# Mutating a minibinder against a Kiloniella PAS domain-containing protein

The target is a PAS domain-containing protein from Kiloniella.

Target sequence: MIANLKKLHSYWSQKKKHRPFPSREDLDPVDFHYALGDVSLIDVDQPDNADNPIYKIRLLGSNIQERIGSSFTNRNLEEFPEVGSLRKMLVAYREVLKTKEPLAYTSFFETDEKKQPFICCIWPLSTDGEKINMLLCCREHIIDHSLLPDQSSQFCTSKTWPYSEWSSSPLFSALTQE

Starting minibinder: MDLSKLSLEELQKLFKNFPKDLSPEEKVKFYFEILKEAKKVAKNQGYSEEQIAKIAKEFRKEGKKMVWGN

Here is the predicted structure of the unmutated complex.
């Protein structure tokens, strides 16, 4: 089930209303307490060149920390030891900054003997209504692997989708079915 | 910490006198508990739902500041 991702998307959409983005002030972290262990809040510093933003973790949920193996709160993302998964994440962050809309991406977290698939959604925030200065991210692990395509290259690749496109996909429908 | 013996004023002061070693996730949990208790105290003191919402809005302002750091 991907109930947390749906709730967060609805929350983000409600808070932004008709603007392109909500601000950090429009959101209240107590309102997504239910998913906090799987949430990250990322500050984005876009100095003179948006091609090389600096990403700093403001909040990293404990379920994410357990899978990474250490805490990186208040540190630059480039200091993470998980290089391959970090690259997928940074590509997705950059795509959000370019398209200025929520994205979903699929990935996996490798343990000793198997890959653990997850879906991550990224929602942009802006203090000035123009530049994205924070990303709200949440991931949700796929427990019932029978709902996934059989070793589909599409799920196993670093692909990003606009949330609106992903939420219309057969995978989304299968994962949200009661 | 047992928040149930604190007044609204004492609860609000916790946003400035919190343990400094809390991670951001722990700050949100602390903020949630403060907010929850503040609503309970206000209800017990006979405030209307509108008044409780106003009190909660002030607490949310301070709780967000504690979590975001500004």
């Amino acid at each position: 089930m991907i109930a947390n991702l749906k709730k967060l998307h609805s929350y983000w959409s409600q808070k932004k209303k008709h603007r392109p983005f909500p601000s950090r002030e429009d959101l209240d972290p107590v309102d997504f307490h239910y998913a906090l262990g799987d949430v990250s809040l990322i500050d984005v510093d876009q100095p003179d060149n948006a091609d090389n933003p600096i990403y700093k973790i403001r909040l990293l949920g404990s379920n994410i920390q357990e899978r990474i193996g250490s805490s990186f709160t208040n540190r630059n993302l480039e200091e993470f030891p998980e290089v391959g998964s970090l690259r997928k994440m940074l590509v997705a962050y950059r795509e959000v900054l370019k398209t200025k809309e929520p994205l979903a991406y699929t990935s996996f977290f490798e343990t000793d003997e198997k890959k653990q698939p997850f879906i991550c959604c990224i929602w942009p925030l802006s203090t000035d209504g123009e530049k994205i200065n924070m990303l709200l991210c949440c991931r949700e692990h796929i427990i019932d692997h029978s709902l996934l395509p059989d070793q589909s290259s599409q799920f196993c690749t670093s692909k990003t989708w606009p949330y609106s496109e992903w939420s219309s996909s057969p995978l989304f429908s299968a994962l949200t079915q009661e | 910490m047992d928040l149930s013996k604190l007044s609204l004023e004492e609860l609000q002061k916790l946003f400035k006198n919190f343990p400094k070693d809390l991670s951001p996730e722990e700050k949100v949990k602390f903020y949630f508990e403060i907010l929850k208790e503040a609503k309970k105290v206000a209800k017990n003191q006979g405030y209307s739902e509108e008044q409780i919402a106003k009190i909660a809005k002030e607490f949310r302002k301070e709780g967000k500041k504690m979590v975001w750091g500004n």

All structures here are computed, and every verdict on binding is a prediction from those models, not a measurement.

## Variant 1: E25Y and Y31R

Binder Glu25 touches target Leu36 and hydrogen-bonds to target Ser62, including its backbone. Binder Tyr31 hydrogen-bonds to target Asp28 and lies against Val30.

With both mutations in place, the target is predicted to be engaged less well than by the starting design. Tyr25 misses the Ser62 backbone bond, and Arg31, despite its positive charge, does not pair with Asp28. Either loss could be responsible.

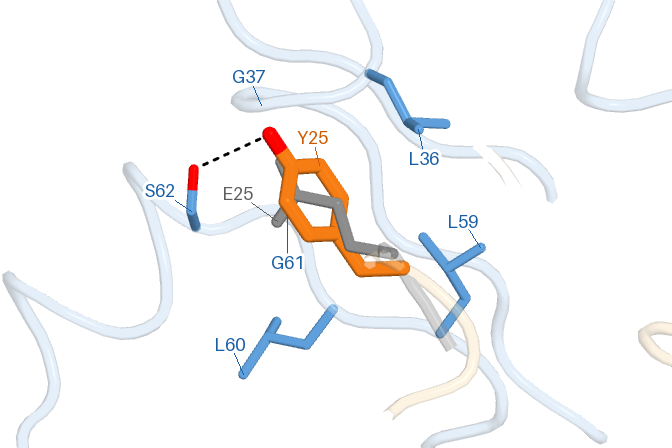
E25Y near target Leu36, Gly61 and Ser62, with the old side chain gray, the new one orange and target residues blue. In every panel, a dashed line is a polar contact in that particular model; the text follows the consensus of the predictions, so the two can differ.

## Variant 2: P24F and N70D

Binder Pro24 rests on target Leu59 and Thr73, while the C-terminal Asn70 hydrogen-bonds to target Arg24.

These changes increase predicted affinity, and the variant becomes the working design. Phe24 spreads across target Pro29, Leu36 and Leu59. Asp70 forms salt bridges with target Arg24 and Arg58, although it sits near the like-charged target Glu25. Hydrophobic burial and charge pairing may both contribute.

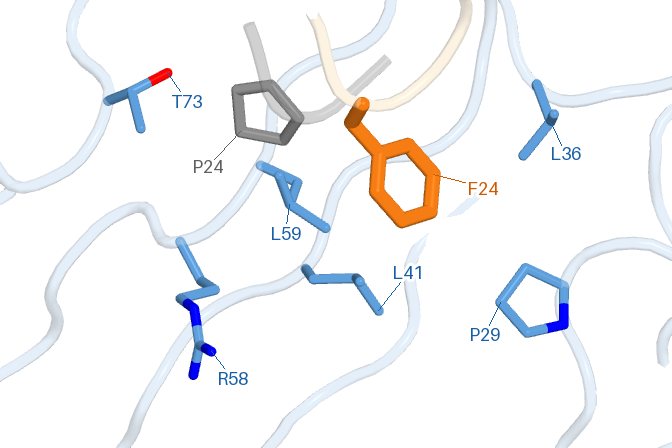
P24F beside target Pro29, Leu36 and Leu59.

## Variant 3: E25T, K64H and W68E

Binder Glu25 hydrogen-bonds to target Gly37 and Ser62, and Lys64 to the backbone of target Glu25. Binder Trp68 nestles against target Arg24, Pro29 and Leu41.

Predicted binding drops sharply. Thr25 and His64 only graze the target. Glu68 takes over the salt bridge to target Arg24 from binder Asp70, probably a poor trade for the tryptophan's broad packing.

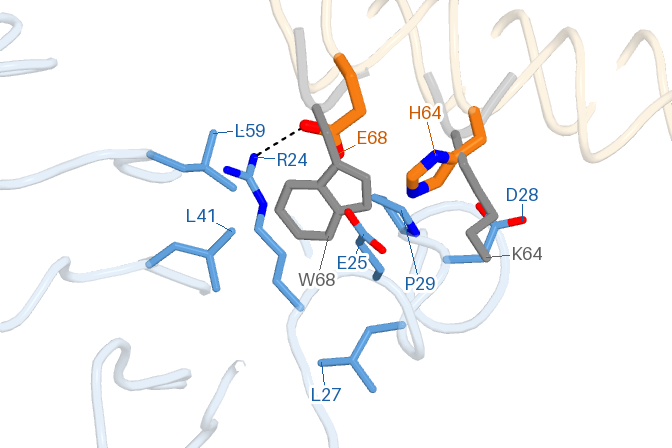
W68E and K64H near target Arg24, Glu25, Asp28 and Pro29.

## Variant 4: F24I, E25D and F32K

Binder Phe24 covers target Pro29, Leu36 and Leu59, Glu25 bonds to target Gly37 and Ser62, and Phe32 touches target Val30 and His33.

The target is engaged far less well in the model. Ile24 trades Pro29 for Leu60, where it adds a backbone hydrogen bond. Asp25 keeps Ser62 but loses Gly37, and Lys32 loses His33. Giving up both aromatic rings may be costly, though no mutation can be singled out.

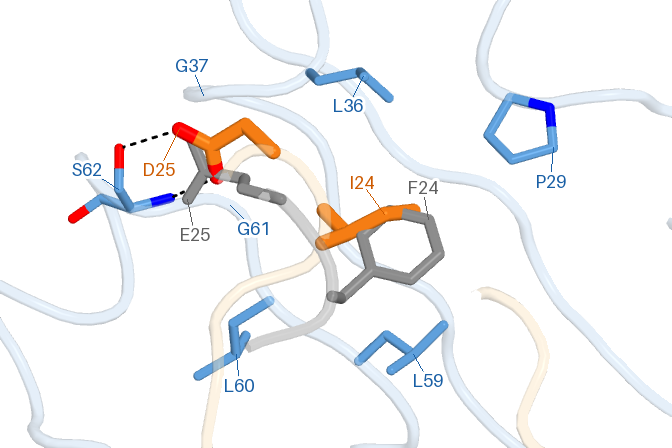
E25D and F24I near target Leu36, Leu59, Leu60 and Ser62.

## Variant 5: E25D and R60K

Binder Glu25 hydrogen-bonds to target Gly37 and Ser62, while binder Arg60 forms salt bridges with target Asp28 and Asp31.

This pair greatly decreases predicted affinity. Asp25 still holds Ser62, without the Gly37 bond, but Lys60 barely reaches Asp28. The lost salt bridges are the likelier cause: lysine keeps the charge but lacks the wide guanidinium group that lets arginine span neighboring carboxylates.

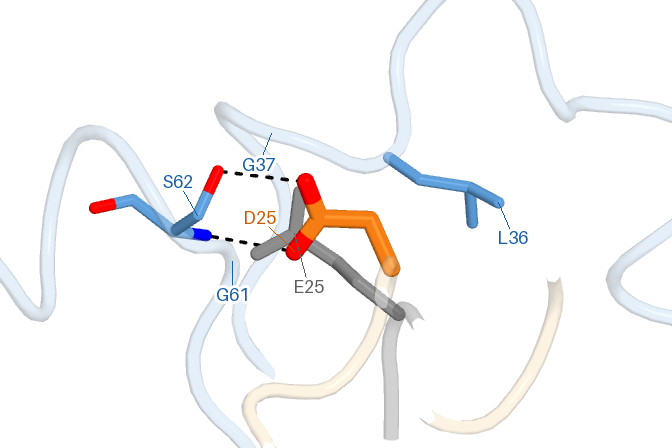
E25D beside target Leu36, Gly37 and Ser62.

## Variant 6: E25D and F32G

Binder Glu25 again starts out bonded to target Gly37 and Ser62, with Phe32 against target Val30 and His33.

Predicted binding goes up, and both mutations enter the working design. This time Asp25 preserves the glutamate's hydrogen bonds. Gly32 hardly meets the target, but binder Val28 reaches target Val30, and Trp68 trades its bond with target Arg58 for packing and a backbone bond at target Leu27. A small repositioning may explain the gain. Aspartate is evidently tolerated, which points further to R60K in variant 5.

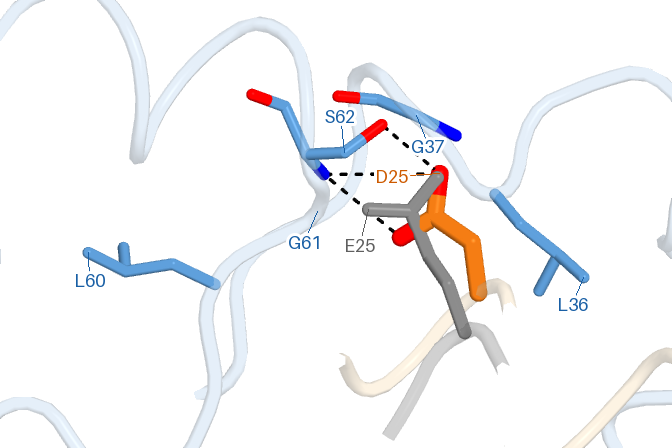
E25D among target Leu36, Gly37, Gly61 and Ser62.

## Variant 7: G32Y and E49K

Binder Gly32 only brushes target Val30, and binder Glu49 has no lasting contact with the target.

With these mutations, the target is predicted to be engaged less well than by the working design. Tyr32 settles against Val30, and Lys49 makes no steady contact. The contacts do not explain the decline.

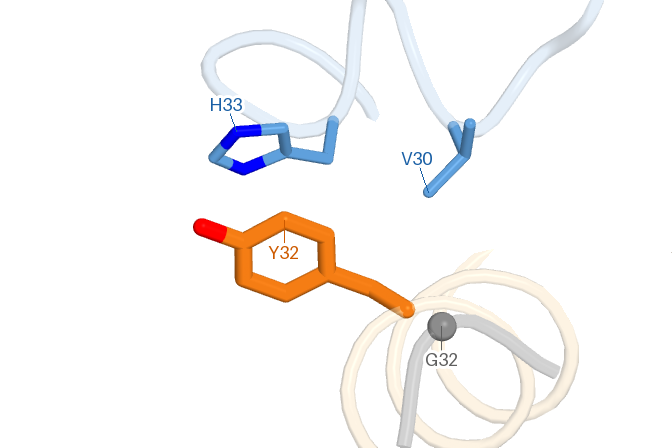
G32Y near target Val30 and His33.

## Variant 8: F24M and F30L

Binder Phe24 lies on target Pro29, Leu36 and Leu59, whereas binder Phe30 makes no steady target contact.

The changes reduce predicted affinity substantially. Met24 keeps Leu59 and finds Val39 but leaves Pro29 and Leu36, and binder Trp68 loses its bond to target Leu27. Flexible methionine may fill this patch poorly, or Leu30 may disturb the binder's own packing.

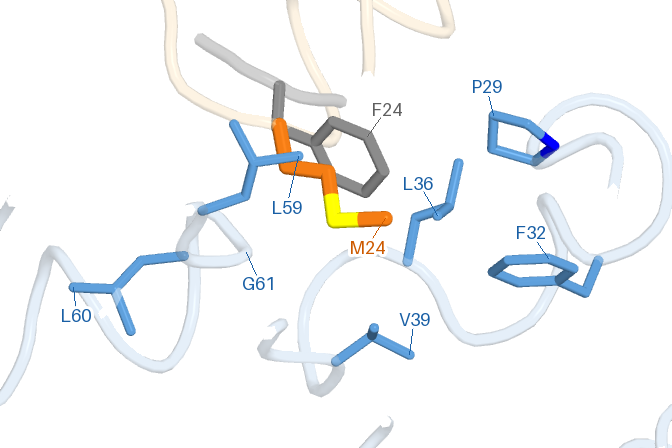
F24M near target Pro29, Leu36, Val39 and Leu59.

## Variant 9: F24M, D25T and V28L

Binder Phe24 and Val28 both touch target Pro29 and Leu36, while Asp25 bonds to target Gly37 and Ser62.

Modeled binding falls steeply. Leu28 keeps the valine's contacts, but Met24 moves to target Leu41 and Arg58, and Thr25 loses the hydrogen bonds. As in variant 3, threonine seems unable to replace the carboxylate.

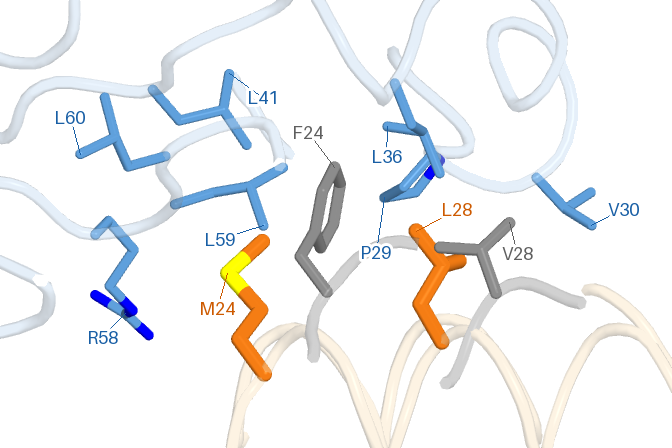
V28L and F24M near target Pro29, Val30, Leu36 and Leu41.

## Variant 10: V28G, G32Y and V41K

Binder Val28 sits against target Pro29, Val30 and Leu36. Gly32 skims target Val30, and binder Val41 has no steady partner on the target.

The target is engaged better in the prediction, making this the working design. Gly28 contributes little contact and Lys41 nothing steady, but Tyr32 now reaches both Val30 and His33. Binder Phe24 shifts from target Pro29 toward Val39 and Leu60. Removing the valine may let these rings seat better, which would fit G32Y's different showing in variant 7, though the accompanying lysine mutations also differ.

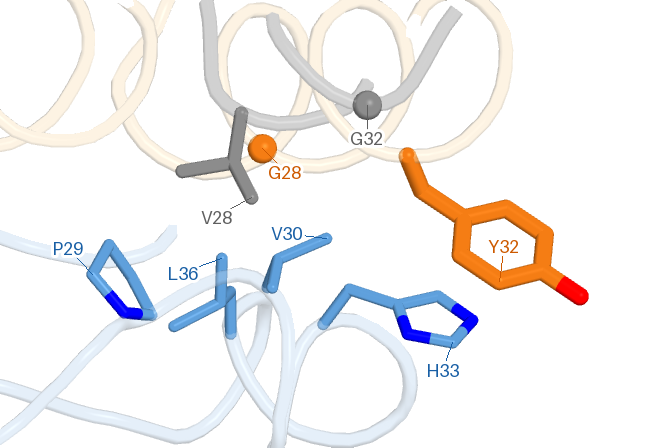
V28G and G32Y beside target Pro29, Val30, His33 and Leu36.

## Variant 11: L8I and I34V

Neither Leu8, in the binder's first helix, nor Ile34, in its second, steadily touches the target.

The changes leave predicted affinity about the same, and neither is kept. Both new residues also stay off the interface, so these conservative swaps probably disturb little.

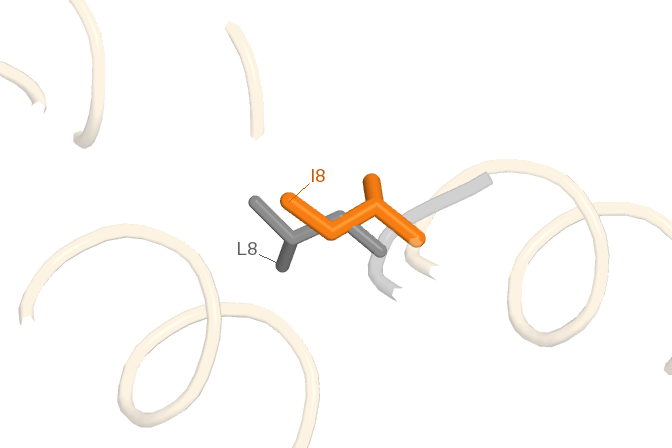
L8I, with no target residue close enough to be drawn.

## Variant 12: Y31F and R60N

Binder Tyr31 hydrogen-bonds to target Asp28, and binder Arg60 pairs with both Asp28 and Asp31.

Predicted binding goes down markedly. Phe31 lacks the bonding hydroxyl, and Asn60 is short and neutral, so both nearly lose touch with the target. Binder Leu35 also slips off target Val30. The acidic patch appears to need its polar partners.

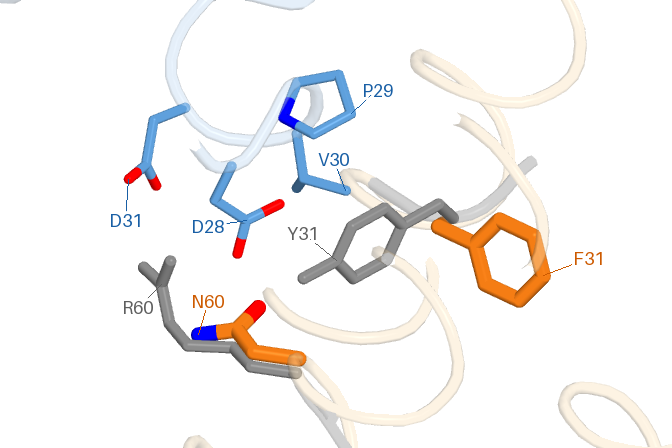
Y31F and R60N near target Asp28, Val30 and Asp31.

## Variant 13: F24L and I34V

Binder Phe24 now covers target Leu36, Val39, Leu59 and Leu60, while Ile34 lies off the interface.

The target is predicted to be engaged about as well as by the working design, which stays unchanged. Leu24 covers much the same surface, exchanging Val39 for Gly61. Since I34V also accompanied no change in variant 11, position 24 probably does not require an aromatic ring.

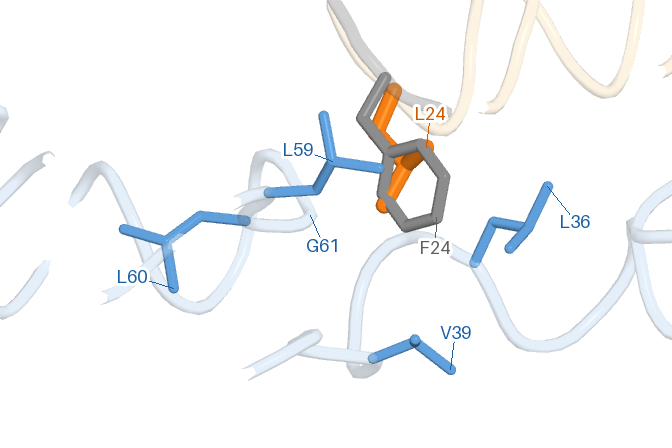
F24L among target Leu36, Val39, Leu59, Leu60 and Gly61.

## Variant 14: F24W and W68I

Binder Phe24 fills its hydrophobic patch. Binder Trp68 touches target Arg24, Leu27, Pro29, Phe32, Leu41 and Leu59, and hydrogen-bonds to the Leu27 backbone.

These mutations decrease predicted affinity. Trp24 retains the phenylalanine's contacts and adds target Gly61, but Ile68 loses Leu27, Phe32 and Leu41 along with the hydrogen bond. The smaller side chain at 68 is the likelier cause.

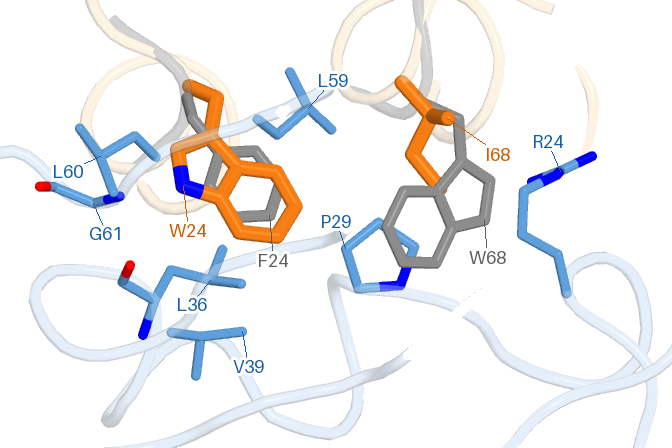
F24W and W68I near target Arg24, Pro29, Leu36 and Leu59.

## Variant 15: Y31L, L35K and R60Y

Binder Tyr31 and Arg60 hold target Asp28, with Arg60 also pairing with Asp31. Binder Leu35 leans on target Val30.

Predicted binding plunges. Leu31 cannot make the tyrosine's hydrogen bond, and Tyr60 touches Asp28 without a salt bridge. Lys35 leaves Val30 and only skims the aspartates, so a nearby positive charge apparently does not make up for the arginine.

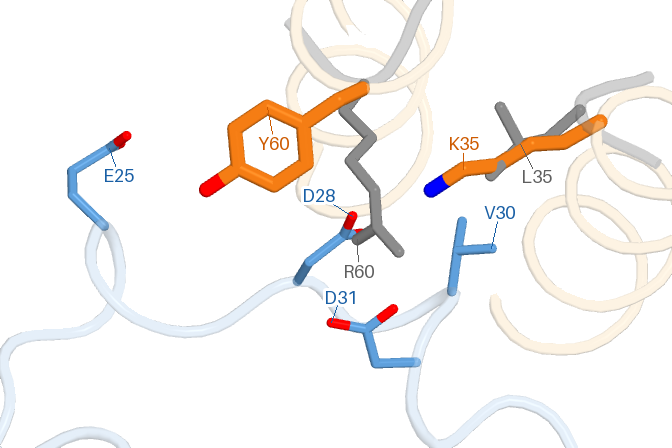
R60Y and L35K near target Asp28, Val30 and Asp31.

## Variant 16: F24A and R60Q

Binder Phe24 spans target Leu36, Val39, Leu59 and Leu60, and Arg60 bridges target Asp28 and Asp31.

The target is engaged less well in the model. Ala24 reaches only Leu59, and Gln60 offers a neutral hydrogen bond to Asp28 in place of the salt bridges. That bond may be why the decline is milder than in the other Arg60 variants.

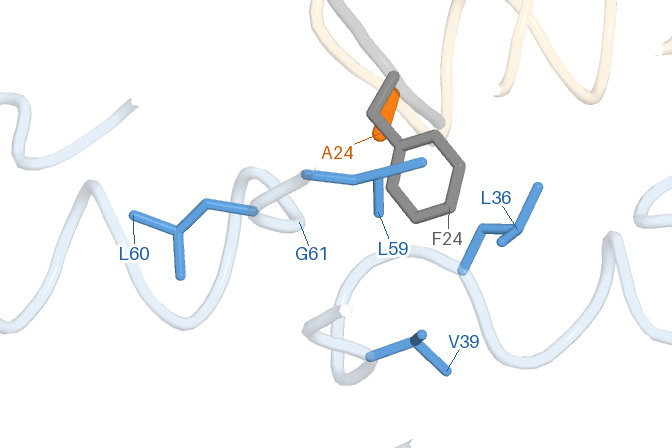
F24A near target Leu36, Val39, Leu59 and Leu60.

## What the target wants from a binder

The best design is variant 10, which carries P24F, E25D, V28G, F32Y, V41K and N70D and is predicted to bind far better than the start.

Final sequence: MDLSKLSLEELQKLFKNFPKDLSFDEKGKFYYEILKEAKKKAKNQGYSEEQIAKIAKEFRKEGKKMVWGD

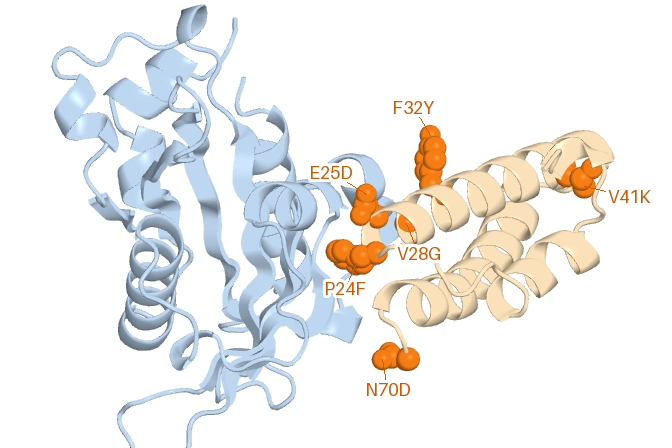
The final complex, with the target pale blue, the binder pale orange and side chains that differ from the start as orange spheres.

Mutations always came in groups, so these preferences are inferences. On the binder's second helix, the predictions favor phenylalanine or leucine at 24, against target Leu36, Leu59 and Leu60, and aspartate or glutamate at 25, bonded to target Ser62. They favor Tyr31 for its hydrogen bond to target Asp28. Binder Tyr32 and Leu35 cover target Val30, with Tyr32 faring well alongside Gly28.

On the third helix, they favor Arg60 between target Asp28 and Asp31, and Trp68 for broad packing and its bond to target Leu27. Binder Lys64 and Val67 add contacts around target Asp28 and Pro29, and the terminal Asp70 pairs with target Arg24.

The predictions argue against replacing Arg60, even with lysine, and against giving up Tyr31 or Trp68. Methionine, isoleucine or alanine at 24, and threonine or tyrosine at 25, appear only in variants predicted to bind more weakly.